Mutations in an antibody Fv directed at a Zobellviridae coil-containing protein

The binder covers a helical surface of its target, a coil-containing protein from an unclassified Zobellviridae virus. One stretch of this surface mixes aliphatic and basic side chains, and another, near the C-terminus of the sequence shown, is rich in aromatics. All structures and outcomes here are computed predictions, and none comes from an experiment.

Target sequence: MSISKSKIQKLVVVKRDLTRLEATKAALGVNKSYNRDKDIHLISEALIAAINERKELYWKLCEEVYNA

Starting Fv: VH: EVQLQQSGAELVRPGALVKLSCKASGFTVTDYPIHWVKQRPEQGLEWIGWIHTGHGIRIYDPRFRGKASITADTSSNTAYLQLSSLTSEDAAVYYCATTSEFSPDPMAYWGQGTTLTVSA VL: DIQMTQSPSSLFASLGGKVTITCKASQDIYILLAWFQHKPGKGPRLLIHYASTLQPGIPSRFSGSGSGRDYSFSISNLEPEDIATYYCLQDIITYTFGGGTKLEIK

Backbone model:
């Protein structure tokens, strides 16, 4: 039932990464002139993919804690 | 926007069982975790647990295992807190809460609370 | 389990003044800590998440800092509306509130 230190550290890294990535996404969305820039568009797609990857990992870690 | 509407005050007897409700609007209960929090004046706020029905997850504080059961009904968009074997220690205000924009964010939105009184 | 020790339990301050509240965790919580304001008859209000990030609409006179096990919360330029009980919360996966700090202004 106790949560291992390794699992806590993984959860922390994922939560920290998500917070930073979501803040960056919000900053890009506030500046609409950059939505037409090819480089900003590519960065936005990579950013969304990175966020989704971390969300998926976060829920997997939570399921592991729940099932333990 | 996001709102959590809790059921009304309850007066129950020791040893009984009670089920408190938390109706969500502005989001679907399957998409975000719903937390339950107990508040007593001398003990402050105590986290009970959270449920995420979309991922099939329930996490409880160990002190509330066997006392509390958190469920949700997607058809009514409502979360529930069931408390069993009630004692005077269970008399409290109970809040439900949810996150803001992304899980696993802190509890950004709160219901108005439900007062539970346990009379001898 | 992660324990949160919040100090002080009560606090008196003057309008326009500054107060500081601390929370200490039993282990590293990696800045996954939030601060809440709670007034009687209402649900708690999230002020700060991730130790130092203000929620939208929260005045900049509220601030937070810290790392590791040690975290601080401050209110500057105190106003009458700041009379409340304040709580820290660690929010990794199981959640733990501090014991609370009742702020009174005189």
């Amino acid at each position: 039932m106790s949560i291992s230190k390794s699992k806590i550290q993984k959860l922390v890294v994922v939560k920290r990464d998500l917070t930073r990535l979501e803040a960056t996404k919000a900053a890009l969305g506030v500046n609409k002139s950059y939505n037409r820039d090819k480089d900003i568009h590519l960065i936005s797609e990579a950013l969304i993919a990175a966020i989704n990857e971390r969300k998926e990992l976060y829920w997997k870690l939570c399921e592991e804690v729940y099932n333990a | 926007e996001v709102q959590l509407q809790q059921s009304g005050a309850e007066l129950v007897r020791p040893g009984a069982l009670v089920k408190l409700s938390c109706k969500a609007s502005g989001f679907t209960v399957t998409d975000y975790p719903i937390h339950w929090v107990k508040q007593r004046p001398e003990q402050g706020l105590e986290w009970i647990g959270w449920i995420h029905t979309g991922h099939g997850i329930r996490i409880y504080d160990p002190r509330f295992r066997g006392k509390a059961s958190i469920t949700a009904d997607t058809s009514s968009n409502t979360a529930y807190l069931q408390l069993s074997s009630l004692t005077s220690e269970d008399a409290a205000v109970y809040y439900c809460a949810t996150t803001s924009e992304f899980s696993p964010d802190p509890m950004a939105y709160w219901g108005q609370g439900t007062t539970l009184t346990v009379s001898a | 389990d992660i324990q949160m020790t919040q100090s002080p339990s009560s606090l008196f301050a003057s309008l326009g003044g500054k107060v500081t509240i601390t929370c200490k965790a039993s282990q590293d919580i990696y800045i996954l800590l939030a601060w809440f304001q709670h007034k009687p008859g209402k649900g708690p209000r999230l002020l700060i998440h991730y130790a130092s990030t203000l929620q939208p609409g929260i005045p900049s006179r509220f601030s937070g800092s810290g790392s590791g096990r040690d975290y601080s919360f401050s209110i500057s330029n105190l106003e009458p509306e700041d009379i409340a009980t304040y709580y820290c919360l660690q929010d990794i996966i199981t959640y733990t509130f501090g014991g609370g700090t009742k702020l009174e202004i005189k």

The prefixes H: and L: mark the binder's heavy and light chains, and unprefixed residues belong to the target. Numbering is sequential along each chain. Each variant is made from, and compared with, the working design, the best found up to that point.

The first variant is H:I57V/H:F102M. In CDR-H2, H:Ile57 lies against Trp59, Cys62, Glu63 and Tyr66, while H:Phe102 in CDR-H3 grazes Glu22 and Lys55. The modelled interface is essentially unchanged. Valine loses only Trp59, and methionine finds no steady partner. Other heavy-chain residues also cover Trp59, which may explain the tolerance.

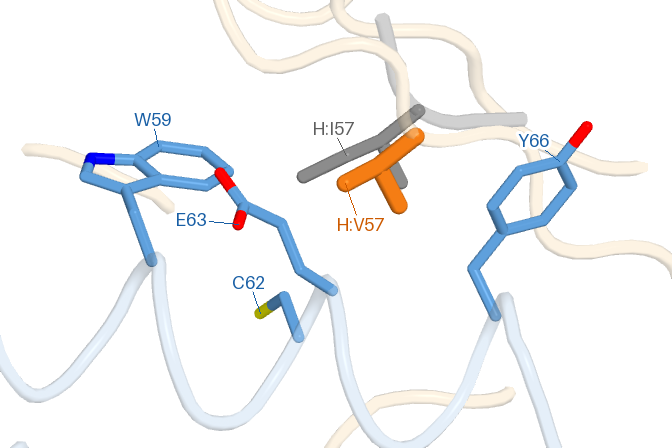
H:I57V with Trp59, Cys62, Glu63 and Tyr66; in the close-ups, old side chains are gray, new ones orange and target residues blue. Dashes in these pictures mark polar contacts in a single prediction; only those that persist from model to model count as bonds in the text.

In H:R58L/L:L32V, the original H:Arg58 brushes Tyr66, and L:Leu32 of CDR-L1 rests on Val12 and Lys15. The modelled interface holds level. Both replacements keep the same partners, suggesting that a shorter aliphatic side chain suffices at L:32.

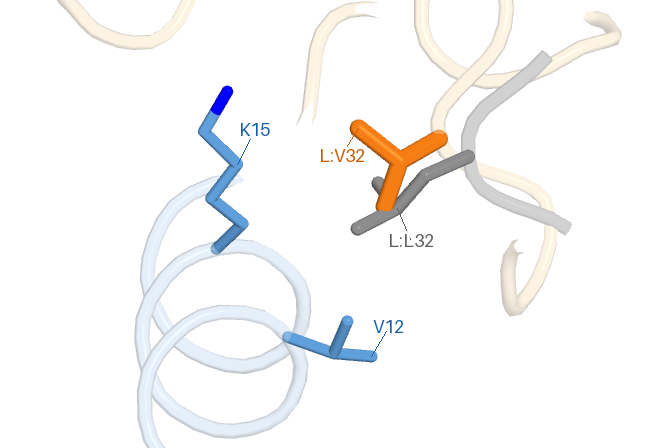
L:L32V with Val12 and Lys15.

L:Y50K/L:Y95H replaces a CDR-L2 tyrosine lying on Arg16 and Thr19 and a CDR-L3 tyrosine that just reaches Lys15. Little changes overall. L:Lys50 only skims Thr19, L:His95 has no lasting contact, and L:Ile92 loses its backbone hydrogen bond to Lys15. New packing of H:Phe102 on Lys55 and Trp59 may compensate.

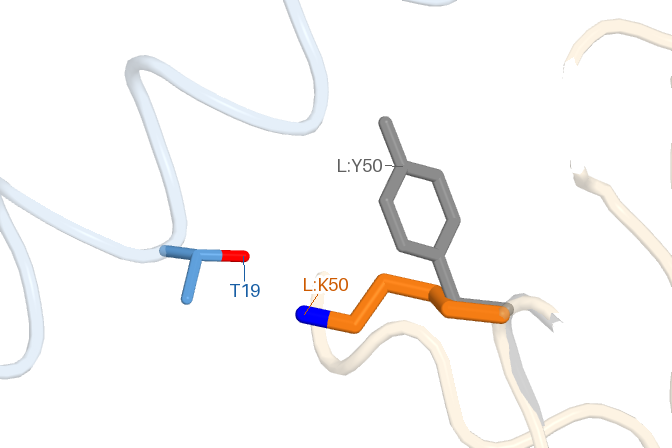
L:Y50K with Thr19, the old binder superposed on the new pose.

H:D31S/H:H55R alters H:Asp31 in CDR-H1, which has no steady target contact, and H:His55 in CDR-H2, which sits on Trp59. The modelled interface neither improves nor deteriorates. H:Ser31 remains unengaged, while H:Arg55 keeps Trp59 and adds a salt bridge to Glu56. The ion pair may gain little over solvation by water. The starting Fv is still the working design.

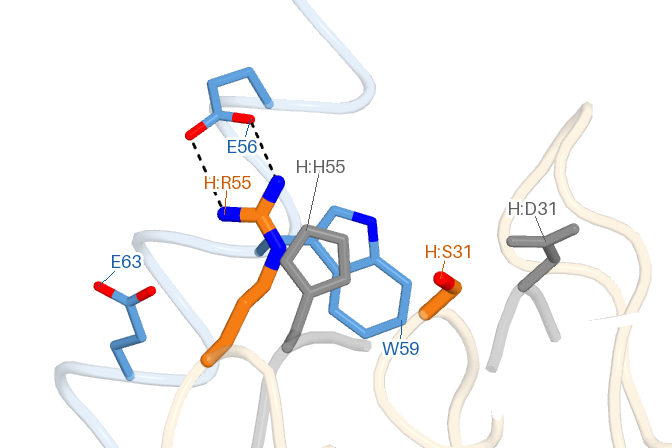
H:H55R and H:D31S with Glu56, Trp59 and Glu63.

L:I93S changes a CDR-L3 isoleucine that nestles against Leu11, Cys62 and Val65. The modelled interface deteriorates, and the variant cannot be placed on the target with confidence. A small polar serine probably cannot fill this hydrophobic patch, where the two helical stretches meet.

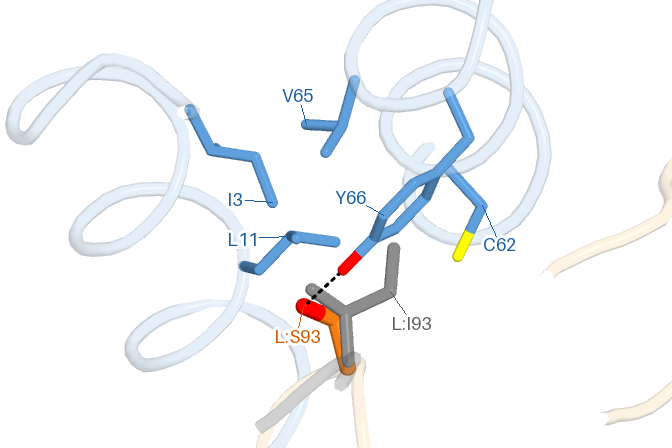
L:I93S with Ile3, Leu11, Cys62, Val65 and Tyr66.

L:I93L/L:Y95K changes the same isoleucine, along with the tyrosine at the edge of Lys15. Here the modelled interface improves, and the variant becomes the working design. L:Leu93 keeps Leu11, Cys62 and Val65 and also reaches Tyr66. The H:Tyr60 backbone now hydrogen-bonds to Tyr66, and L:Asp91 forms a salt bridge with Lys15. Leucine's fit is a plausible cause, since L:Lys95 puts a like charge near Lys15, but neither mutation is tested alone.

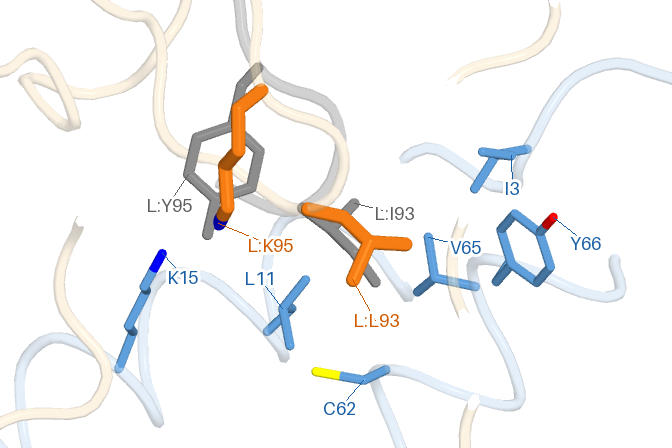
L:I93L and L:Y95K with Ile3, Leu11, Lys15, Cys62, Val65 and Tyr66.

Next is H:F102M/L:L32I. H:Phe102 now lightly touches Leu18 and Glu22, and L:Leu32 still rests on Val12 and Lys15. The result matches the working design, which is retained. Methionine grazes Thr19, Glu22 and Ala26, and isoleucine keeps leucine's partners, so both appear to be near-equivalent hydrophobic exchanges.

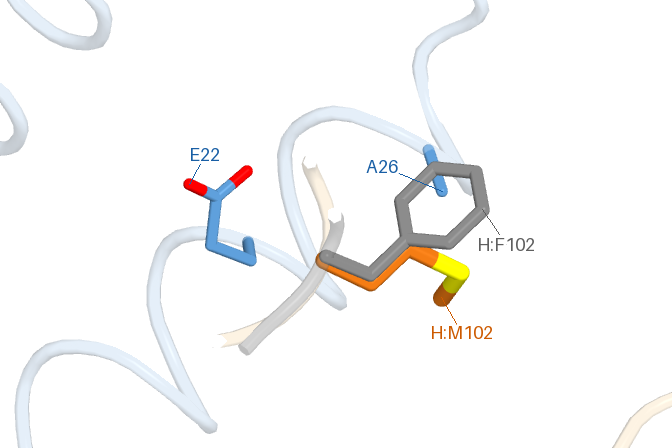
H:F102M with Glu22 and Ala26.

L:D91F replaces the CDR-L3 aspartate that holds Lys15 through both a backbone hydrogen bond and a salt bridge. This mutation makes the modelled interface deteriorate. The backbone bond survives and H:Phe102 settles on Glu22, but the salt bridge is gone. Lys15 is probably better served by a carboxylate than by a bulky, uncharged ring.

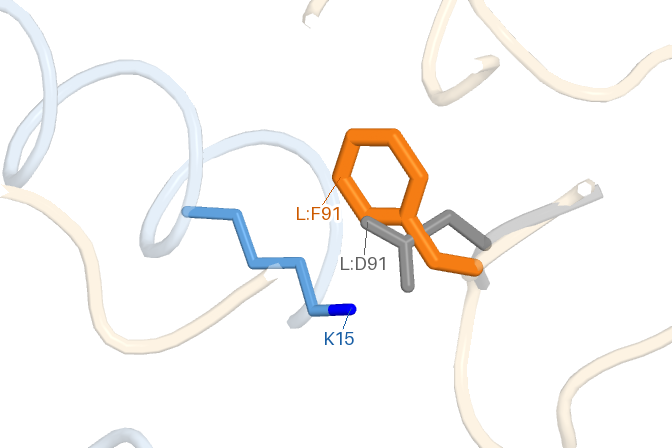
L:D91F with Lys15.

In H:D105G/L:I92V, the CDR-H3 aspartate is in marginal contact with Lys15, and L:Ile92 binds that lysine through its backbone. The modelled interface deteriorates with this pair. L:Val92 keeps the bond, but H:Gly105 has no steady contact, H:Tyr60 loses its bond to Tyr66, and L:Leu93 leaves Cys62. Lost negative charge, a looser loop or the smaller side chain at L:92 could each contribute.

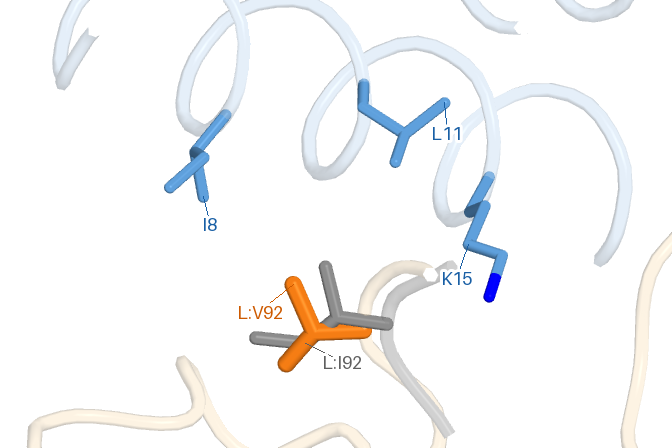
L:I92V with Ile8, Leu11 and Lys15.

H:P106L/L:L32V combines a change at a CDR-H3 proline lacking steady target contact with shortening of the leucine on Val12 and Lys15. The modelled interface improves, and both mutations are carried forward. H:Leu106 is likewise unengaged, and L:Val32 contacts only Val12. Elsewhere in CDR-H3, however, H:Phe102 gains packing on Glu22, H:Pro104 on Trp59 and H:Asp105 on Tyr58. Removing the proline may let the loop settle onto the target. L:L32V was part of a neutral variant earlier, but in a different background, so the credit cannot be assigned.

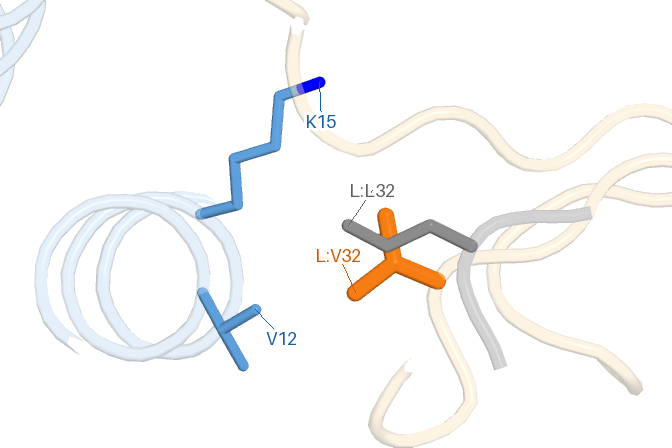
L:L32V with Val12 and Lys15.

L:T94I acts on a CDR-L3 threonine with no consistent target partner. Again the modelled interface improves, giving a new working design. L:Ile94 lies against Tyr66, and this lone mutation probably helps by extending nonpolar coverage of the ring beside L:Leu93.

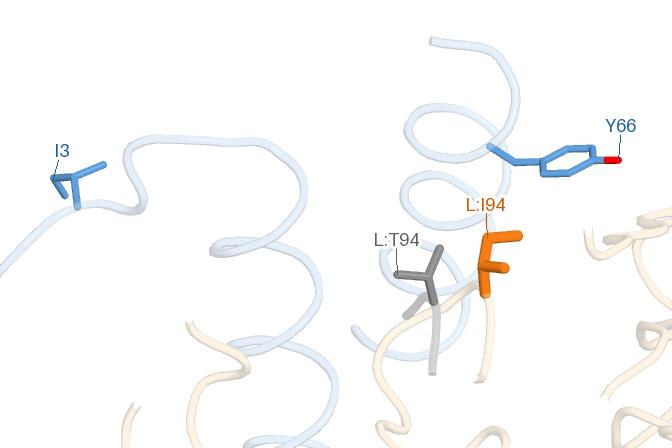
L:T94I with Ile3 and Tyr66.

L:I92Y replaces an isoleucine that now contacts Ile8 and Val12 while its backbone bonds to Lys15. The modelled interface deteriorates sharply. Tyrosine retains only Val12. Although L:Asp91 regains a salt bridge to Lys15 that had lapsed, H:Pro104 leaves that lysine, and H:Tyr60 and H:Arg65 lose their hydrogen bonds to Tyr66. Losses across both chains suggest that the ring is too large and displaces the Fv.

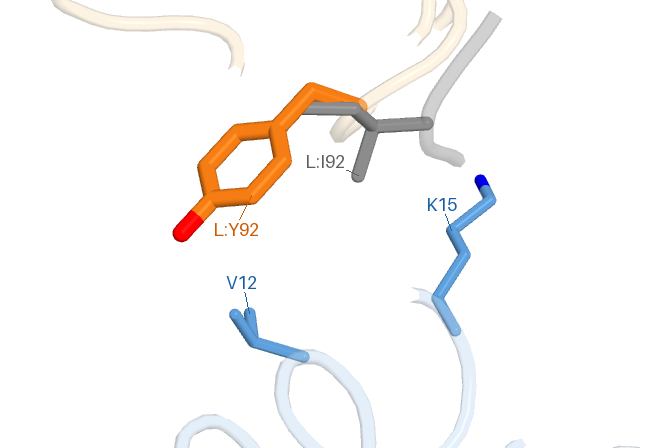
L:I92Y with Val12 and Lys15, the old binder superposed on the new pose.

In H:E101I/L:Y50R, the CDR-H3 glutamate skims Glu22, while L:Tyr50 covers Lys15, Arg16 and Thr19 and hydrogen-bonds to the threonine. No clear change follows, and the working design stands. H:Ile101 is similarly peripheral, and L:Arg50 keeps its packing on Arg16 and Thr19 without the hydrogen bond. The L:Asp91 salt bridge to Lys15 reappears and may offset the loss.

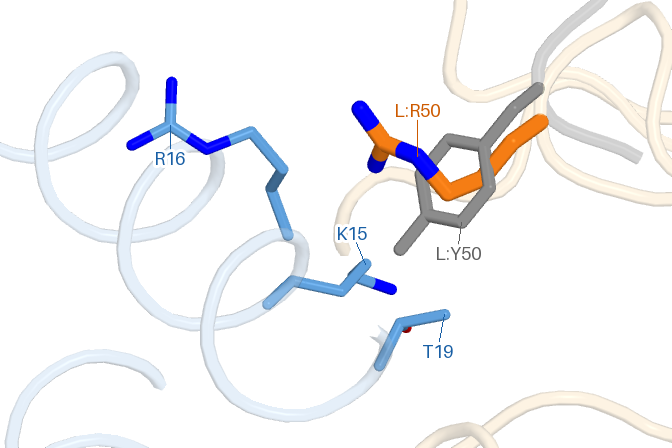
L:Y50R with Lys15, Arg16 and Thr19.

H:I57L/H:S103P alters H:Ile57, now resting only on Trp59, and a CDR-H3 serine just touching Thr19. The modelled interface deteriorates. H:Leu57 adds Glu63 and H:Pro103 meets Lys15, but H:Pro104 leaves Lys15, and H:Phe102 loses both Ala26 and its backbone bond to Thr19. Because the losses flank H:103, proline may be distorting the loop, though leucine could also contribute.

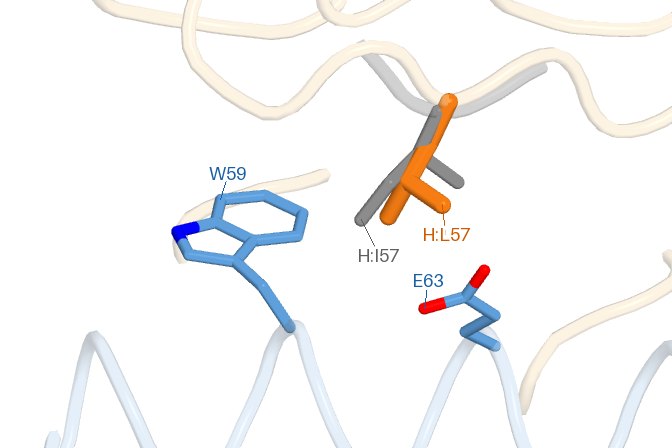
H:I57L with Trp59 and Glu63.

L:Y30K replaces a CDR-L1 tyrosine that lies across Gln9 and Val12 and hydrogen-bonds to Gln9. With this change the modelled interface deteriorates. Lysine keeps only Val12. H:Ile57 moves from Trp59 to Cys62 and Tyr66, H:Ile59 gains Val65, and H:Tyr60 and H:Arg65 lose their bonds to Tyr66. The tyrosine probably anchors this edge and steadies the whole pose.

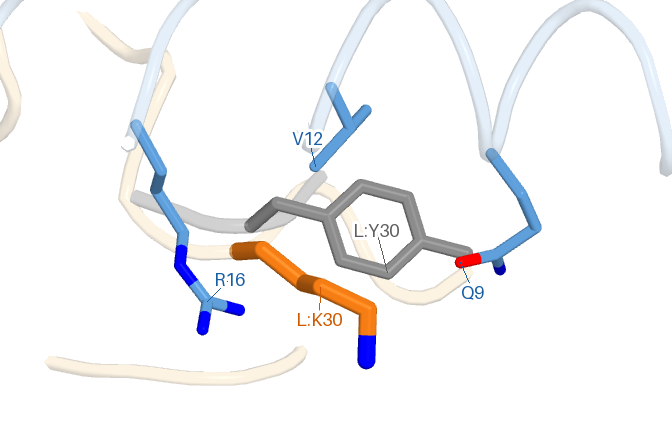
L:Y30K with Gln9, Val12 and Arg16, the old binder superposed on the new pose.

The best design overall is the working design reached with L:T94I, which carries H:P106L/L:L32V/L:I93L/L:T94I/L:Y95K. Its modelled interface is greatly improved over the start, although the prediction is only moderately confident.

Final Fv: VH: EVQLQQSGAELVRPGALVKLSCKASGFTVTDYPIHWVKQRPEQGLEWIGWIHTGHGIRIYDPRFRGKASITADTSSNTAYLQLSSLTSEDAAVYYCATTSEFSPDLMAYWGQGTTLTVSA VL: DIQMTQSPSSLFASLGGKVTITCKASQDIYIVLAWFQHKPGKGPRLLIHYASTLQPGIPSRFSGSGSGRDYSFSISNLEPEDIATYYCLQDILIKTFGGGTKLEIK

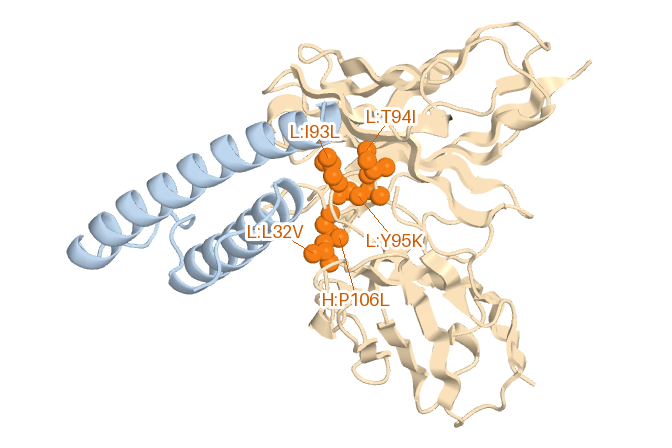
The final complex, with the target pale blue, the binder pale orange and side chains that differ from the start as orange spheres.

The predictions favor a binder whose CDR-L3 spans both helical stretches with aliphatic side chains: isoleucine at L:92 against Ile8 and Val12, leucine at L:93 against Cys62, Val65 and Tyr66, and isoleucine at L:94 against Tyr66. Lys15 is best met by backbone hydrogen bonds from L:91 and L:92 and by nearby aspartates at L:91 and H:105, the latter supplying the salt bridge in the final model. Tyrosine is favored at L:30 for Gln9 and Val12. On the heavy chain, H:Pro33, H:Trp50, H:His52, H:His55 and H:Ile57 surround Trp59, framework residues H:Tyr60 and H:Arg65 hydrogen-bond to Tyr66, and H:Phe102 and H:Pro104 lay CDR-H3 along the helices. Positions L:32, L:50 and H:55 appear more tolerant.

The predictions disfavor serine at L:93, an aromatic ring at L:91 or especially L:92, and lysine at L:30. The pairs H:D105G/L:I92V and H:I57L/H:S103P are also best avoided, although the responsible mutation in each is unresolved.